The target is a DUF433 domain-containing protein from Halobacteriales.

Target sequence: MSSVEVYGIVPGEESEIHDEPHIEGSRITVRYVYSQVEERGLRPESVADRYDLDLADVYAALTYYHRNPEVMGRVEKRRERLSEKAAEMTTLTPPHDRLRR

Starting nanobody, numbered sequentially along the chain: QWQLVESGGGLVQAGGSLRLSCTASGFTFRRYSMGWYRQTAGNEREWVAAIKRTGRTTYADSVKGRFTISRDNAKNTVYLQMNSLKPEDTAVYYCAALLTGIDPNRLTYKYWGQGTPVTVSS

Predicted starting complex, target first:
């Protein structure tokens, strides 16, 4: 297989939780962490605090992203296609932020 | 294989206390959020409390101030301290390994325990 393993990251093809690479025990994906840190410029510590992750999990996700460019390239292309469709037809709705654990 | 084993249930008088334990094996316990749920006969399973992998806790309104969830990662164990018990707390209590995501209001469980019955007599 062409992916490079990173401790704490579950590849999508090995997961019952998500079809993208993601943090073990969470639905937070590698791509999502990348978007928060490297696209939006949030500090890794801030992302960890917001999503109840260890700082090590955030760095593991970033490491996976950069060590697996072919895998992540496919993820980014799929996301790009979905985003183009959403922008054509979607009215944004405020999220529901209610605690249920 | 993943296992969650609850213990500590039993019969207790109203106003009394019980401490439930749930011991996990077969997975990396410290990487998962954990929760307690309960179920009475003929009803849907009800969320009671959750503790995140970071230690942050949340509670259902019906148990706030009376129940405390905690975890010991060295022992792969999550606890539910139940104080000031009421007959309405009578149920089978289940431990669960939980998944979180970008929506903090949506927890889904991955694995359940067998349940431990709690009966609170009036």
């Amino acid at each position: 297989m062409s992916s490079v393993e990173v401790y704490g990251i579950v590849p999508g093809e090995e997961s019952e939780i998500h079809d993208e690479p993601h943090i073990e025990g969470s639905r937070i994906t590698v791509r999502y962490v990348y978007s928060q840190v490297e696209e939006r410029g949030l500090r890794p510590e801030s992302v960890a605090d917001r999503y109840d992750l260890d700082l090590a999990d955030v760095y593991a996700a970033l490491t996976y992203y950069h060590r697996n460019p072919e895998v992540m390239g496919r993820v980014e292309k799929r996301r790009e296609r979905l985003s183009e469709k959403a922008a054509e037809m979607t009215t944004l709705t405020p999220p529901h932020d209610r605690l249920r654990r | 294989q993943w296992q969650l084993v609850e213990s500590g249930g039993g019969l207790v008088q109203a106003g009394g206390s019980l401490r439930l334990s749930c011991t996990a094996s077969g997975f990396t316990f410290r990487r998962y959020s954990m929760g307690w749920y309960r179920q009475t006969a003929g009803n849907e399973r009800e969320w009671v409390a959750a503790i995140k992998r970071t230690g942050r806790t949340t509670y259902a309104d019906s148990v706030k101030g009376r129940f405390t969830i905690s975890r010991d990662n060295a022992k792969n164990t999550v606890y539910l301290q139940m104080n000031s018990l009421k007959p309405e707390d009578t149920a089978v209590y289940y431990c669960a390994a939980l998944l979180t995501g970008i929506d903090p209001n949506r927890l889904t469980y991955k694995y359940w325990g067998q349940g431990t019955p709690v009966t609170v007599s009036s």

All structures and binding changes described here are computed predictions, not measurements.

## Design 1: R31K and K52T

Combining R31K in CDR1 with K52T in CDR2 is expected to enhance affinity. The starting nanobody has no reliable pose, whereas Lys31 now lies against target Glu24 and forms a salt bridge with target Asp57, and Thr52 hydrogen-bonds to target Asp52. Both suit an acidic surface, though their contributions cannot be separated. This becomes the running best.

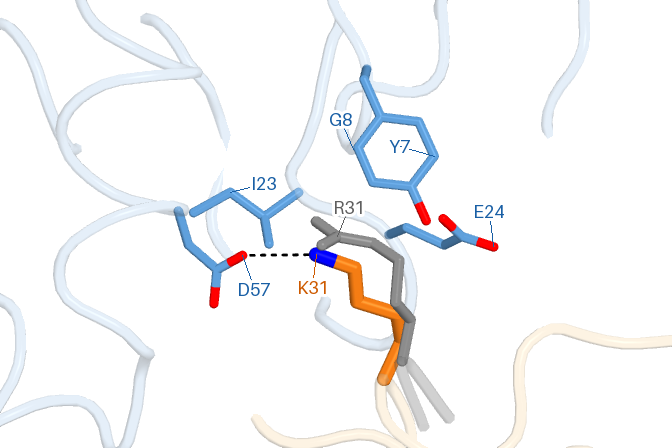
R31K near target Glu24 and Asp57, with the old side chain gray, the new one orange and target residues blue. Dashes in these pictures mark polar contacts in a single prediction; the discussion ignores those that don't recur across predictions.

## Design 2: L107D and Y109E

With L107D and Y109E in CDR3, predicted affinity decreases sharply. In the running best, Leu107 rests against target Arg98, while Tyr109 has no stable partner. The variant cannot be placed reliably, perhaps because it trades nonpolar surface for charges that are costly to bury.

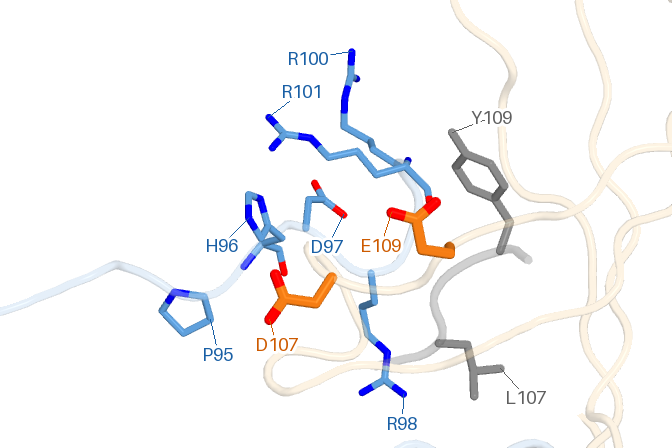
L107D and Y109E laid onto the earlier pose, near target Asp97, Arg98 and Arg100.

## Design 3: K31R and R106P

Reverting through K31R while adding R106P in CDR3 has a strongly negative predicted effect. Lys31 had paired with target Asp57 and Arg106 only grazed target Arg98; now no dependable pose emerges. Position 31 may prefer lysine, but proline could also distort CDR3.

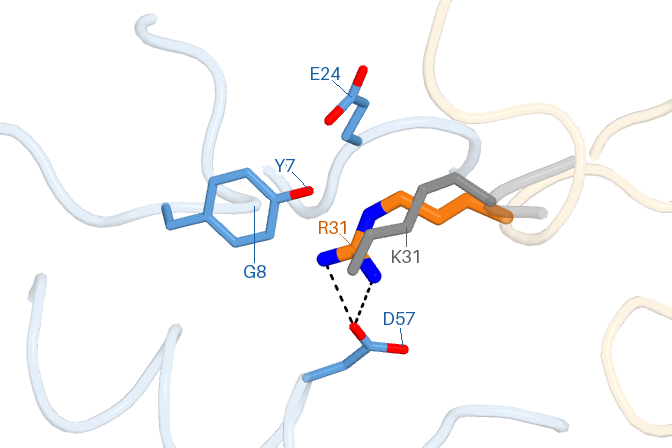
K31R near target Glu24 and Asp57.

## Design 4: T52K and L107P

The reversion T52K, together with L107P, is expected to reduce affinity. Lys52 still touches target Asp52 but lacks threonine's hydrogen bond, and Pro107 gives up the contact with target Arg98. The binder shifts, and its Thr100 loses a hydrogen bond to target Ser26. Either substitution could be responsible.

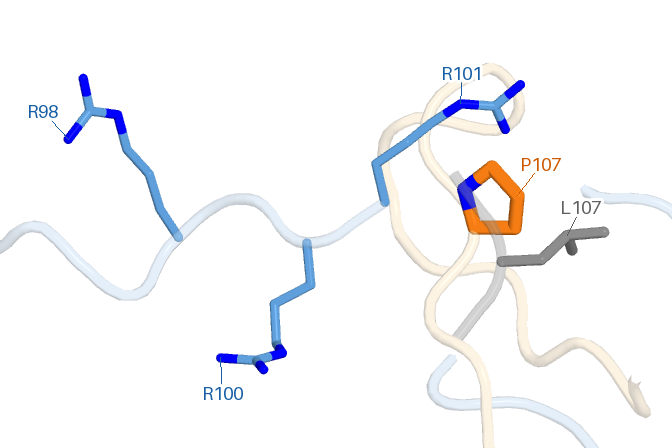
L107P near target Arg98, Arg100 and Arg101.

## Design 5: Y32N and L98T

Predicted affinity decreases greatly with Y32N in CDR1 and L98T in CDR3. Binder Tyr32 had covered target Gly25, which Leu98 brushed. Glycine leaves backbone exposed that smaller polar residues may cover poorly, which could explain why no credible pose remains.

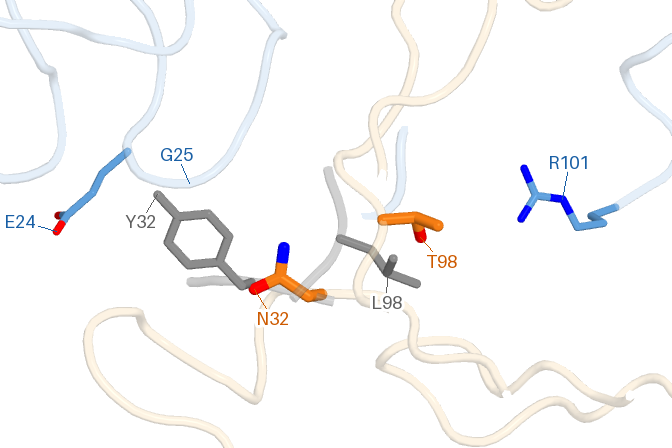
Y32N and L98T near target Glu24 and Gly25.

## Design 6: Y32L and I102L

Y32L and the CDR3 substitution I102L are expected to reduce affinity substantially. They replace the ring against target Gly25 and the isoleucine against target Tyr32, leaving the pose uncertain. Since leucine is also hydrophobic, shape probably matters at one or both sites.

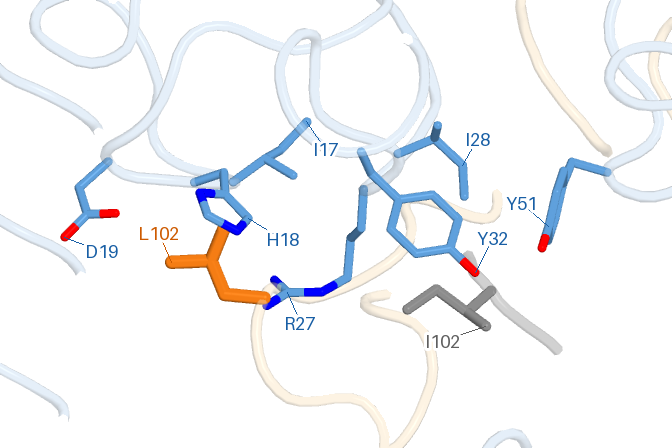
I102L laid onto the earlier pose, near target Ile28, Tyr32 and Tyr51.

## Design 7: D103L and Y109V

For D103L and Y109V in CDR3, the predicted effect is about neutral. Neither position engages the target consistently, before or after. The pose moves and binder Lys110 loses its salt bridge to target Glu16, suggesting that this pairing is dispensable. Design 1 remains the running best.

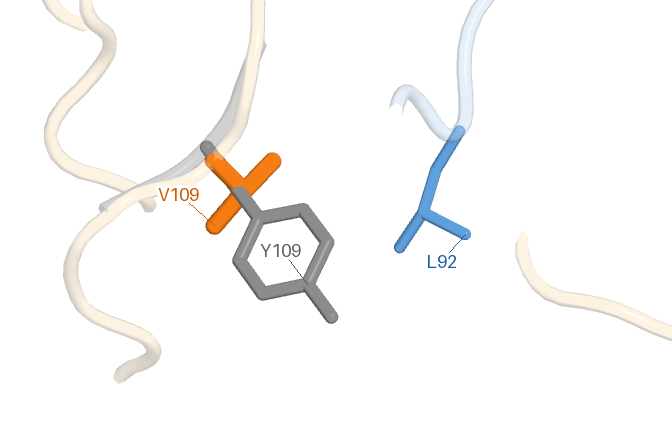
Y109V near target Leu92, with the old binder laid onto the new pose.

## Design 8: R56Y and I102W

Pairing R56Y in CDR2 with I102W decreases predicted affinity steeply. Arg56 had formed a salt bridge with target Asp49, and Ile102 sat against target Tyr32. Lost charge, added bulk or both may explain why the variant finds no convincing placement.

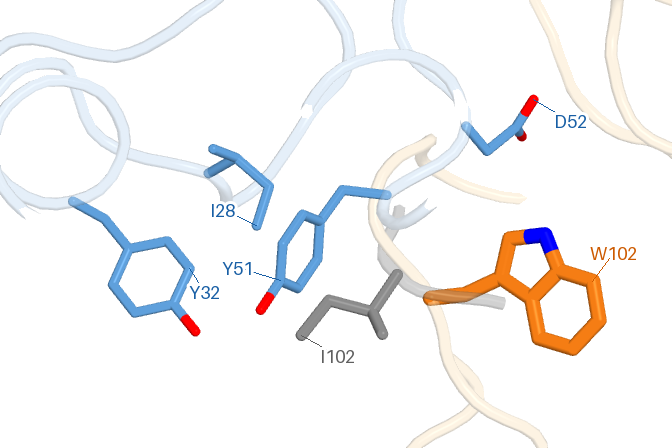
I102W near target Ile28, Tyr32 and Tyr51.

## Design 9: L107A and T108P

The predicted effect of L107A and T108P in CDR3 is strongly negative. Alanine shortens the side chain that met target Arg98, and proline may constrain the loop where Thr108 had no regular partner. No reliable pose is available to distinguish these explanations.

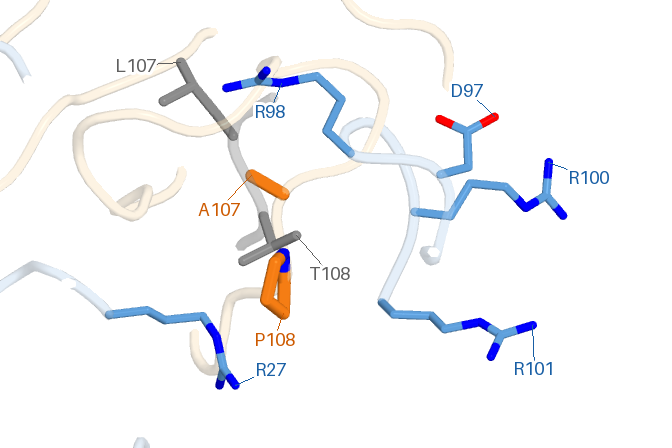
L107A and T108P laid onto the earlier pose, near target Arg27 and Arg98.

## Design 10: Y109P and K110H

Y109P and K110H in CDR3 are expected to enhance affinity greatly. The pose shifts, and His110 nestles against target Glu16 and Ile17, replacing lysine's salt bridge to Glu16. Pro109, like the tyrosine before it, makes no lasting contact. It may stiffen the loop while the histidine ring supplies a broader contact surface, but neither is tested alone. Both carry forward into the new running best.

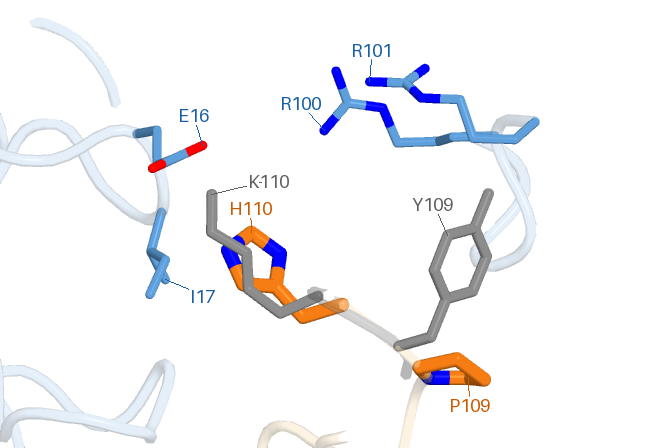
Y109P and K110H near target Glu16 and Ile17.

## Design 11: T100Y and I102Y

With T100Y and I102Y in CDR3, predicted affinity decreases markedly. Tyr100 keeps the backbone bond to target Arg27 and reaches target Tyr51 and Asp52, but loses threonine's hydrogen bonding to target Ser26. Tyr102 still meets target Tyr32, adding contact with target Ile28 and hydrogen bonds to the target backbone at Arg27 and Thr29. Binder Thr52 loses its packing against target Asp52. With so much gained, the contacts do not readily explain the drop; crowding is one possibility.

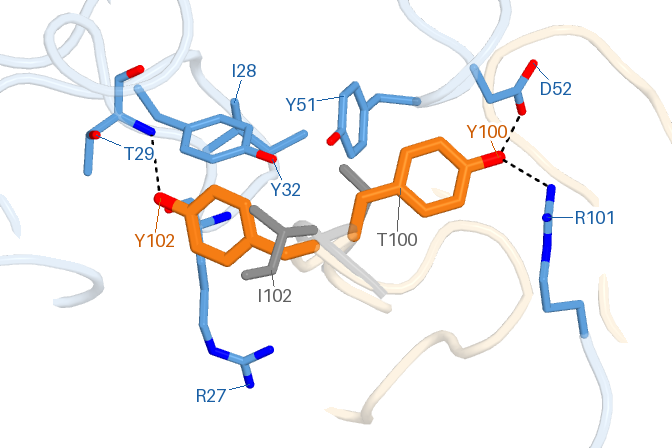
T100Y and I102Y near target Arg27, Tyr32, Tyr51 and Asp52.

## Design 12: R56H and T100Y

R56H with T100Y is expected to reduce affinity severely. In the running best, Arg56 pairs with target Asp52, and Thr100 hydrogen-bonds to target Ser26 and Arg27. The variant has no trustworthy pose. Mostly neutral histidine may replace arginine poorly, and tyrosine may again be too large.

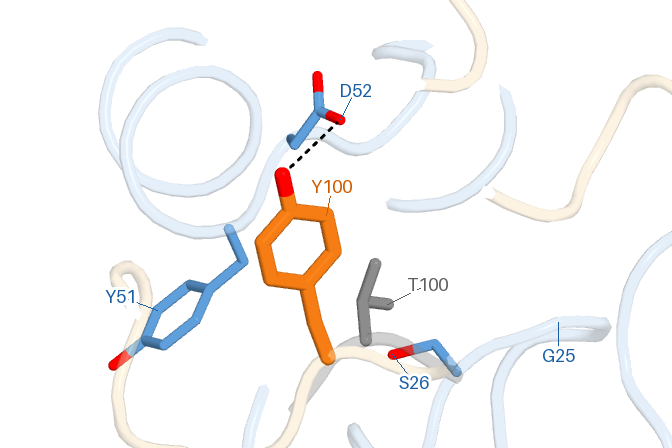
T100Y near target Ser26, Tyr51 and Asp52.

## Design 13: R53K and L98I

R53K in CDR2 and L98I have a negative predicted effect. Arg53 had bonded to the backbone of target Glu24 and formed a salt bridge with target Asp57; lysine merely skims target Glu24, Asp52 and Leu53. Position 98 grazes target Gly25 either way. Losing arginine's branched, multi-donor tip seems the likelier cause, even though binder Arg56 gains a salt bridge to target Asp49.

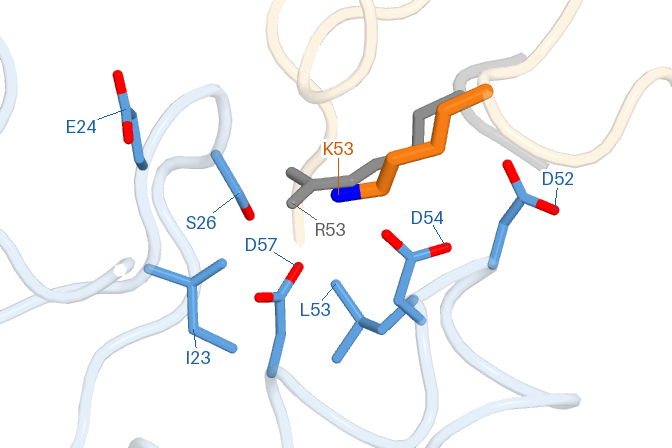
R53K near target Glu24, Asp52 and Asp57.

## Design 14: R30T and T54R

Predicted affinity is essentially unchanged by R30T in CDR1 and T54R in CDR2. Position 30 loses its hydrogen bond to target Tyr7. Position 54 exchanges a hydrogen bond to target Asp52 for a salt bridge with Asp49 and bonds to the target backbone at Ala48 and Leu53. Gains and losses may cancel, and neither substitution is kept.

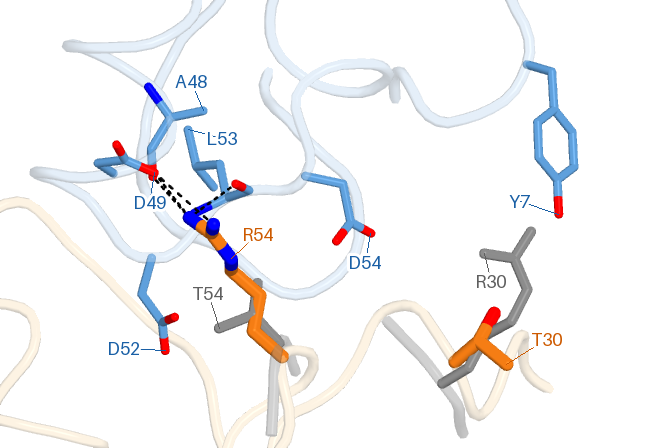
R30T and T54R near target Tyr7, Asp49 and Asp52.

## Design 15: T52S and L99A

T52S and the CDR3 substitution L99A decrease predicted affinity sharply. Leu99 had spanned target Ile17, Gly25 and Arg27, whereas alanine meets only Ser26. Ser52 retains little of threonine's contact with target Asp52. The binder shifts: its Arg30 releases target Tyr7, and its Arg53 moves from target Glu24 and Asp57 to Asp52 and Asp54. The trimmed side chains may have been holding it in register.

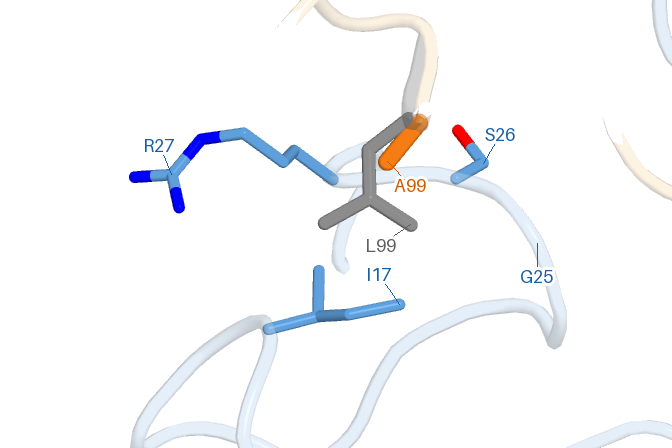
L99A near target Ile17, Gly25, Ser26 and Arg27, with the old binder laid onto the new pose.

## Design 16: T57I and P104D

With T57I in CDR2 and P104D in CDR3, predicted affinity increases. Asp104 settles against target Arg50, which proline only brushed; their opposite charges may help, although no salt bridge is modelled. Position 57 has no consistent contact before or after. Binder Arg56 gains a salt bridge and a backbone hydrogen bond with target Asp49, and Leu99 reaches target Ser26, while Thr100 loses its hydrogen bonding to that serine. Both substitutions are kept, and neither earns sole credit.

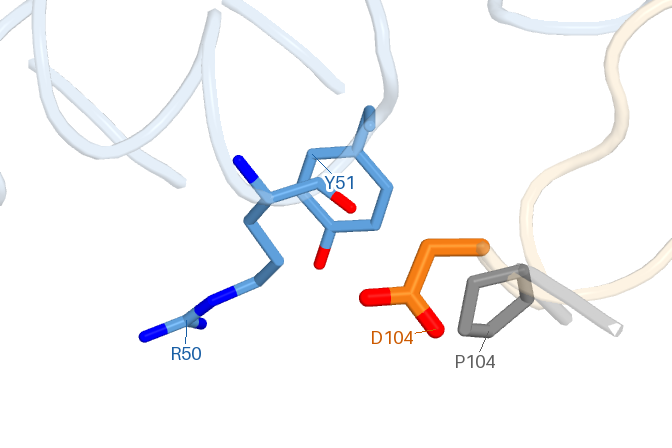
P104D near target Arg50 and Tyr51, with the old binder laid onto the new pose.

## What the predictions favor

Design 16 is the overall best. It carries R31K, K52T, T57I, P104D, Y109P and K110H, with a confidently modelled interface and far higher predicted affinity than the start.

Final sequence: QWQLVESGGGLVQAGGSLRLSCTASGFTFRKYSMGWYRQTAGNEREWVAAITRTGRITYADSVKGRFTISRDNAKNTVYLQMNSLKPEDTAVYYCAALLTGIDDNRLTPHYWGQGTPVTVSS

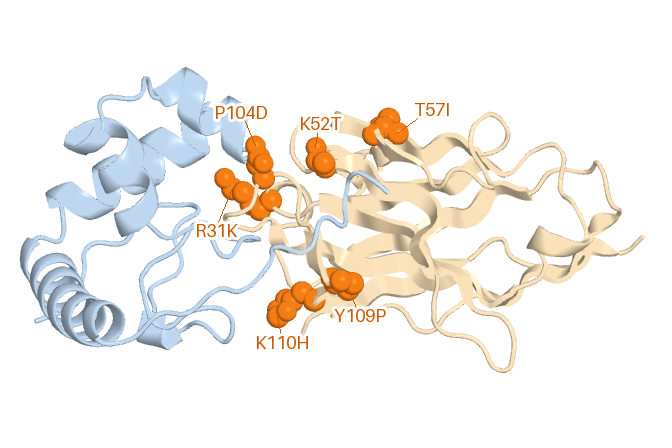
The final complex, with the target pale blue, the binder pale orange and side chains that differ from the start as orange spheres.

In CDR1 and CDR2, the predictions favor positive charges and hydrogen-bond donors facing the target's acidic residues. Lys31 and Arg53 engage target Glu24 and Asp57, Arg56 pairs with target Asp49 and Asp52, and the compact Thr52 and Thr54 also bond to Asp52. Nearby, the ring of binder Tyr32 covers target Gly25.

In CDR3, they favor a close fit: Leu99 across target Ile17 and Gly25 through Arg27, a small Thr100 along that loop's backbone, and Ile102 against target Tyr32. Asp104 suits target Arg50, and His110, preceded by proline, suits target Glu16 and Ile17.

Because substitutions come in pairs, the cautions are tentative. The predictions disfavor bulky aromatics at binder positions 100 and 102, shrinking Leu99, and replacing Lys31, Tyr32, Thr52, Arg53, Arg56 or Leu107. Proline appears to depend on placement: it belongs to a favored design at position 109, but only to disfavored ones at 106, 107 and 108.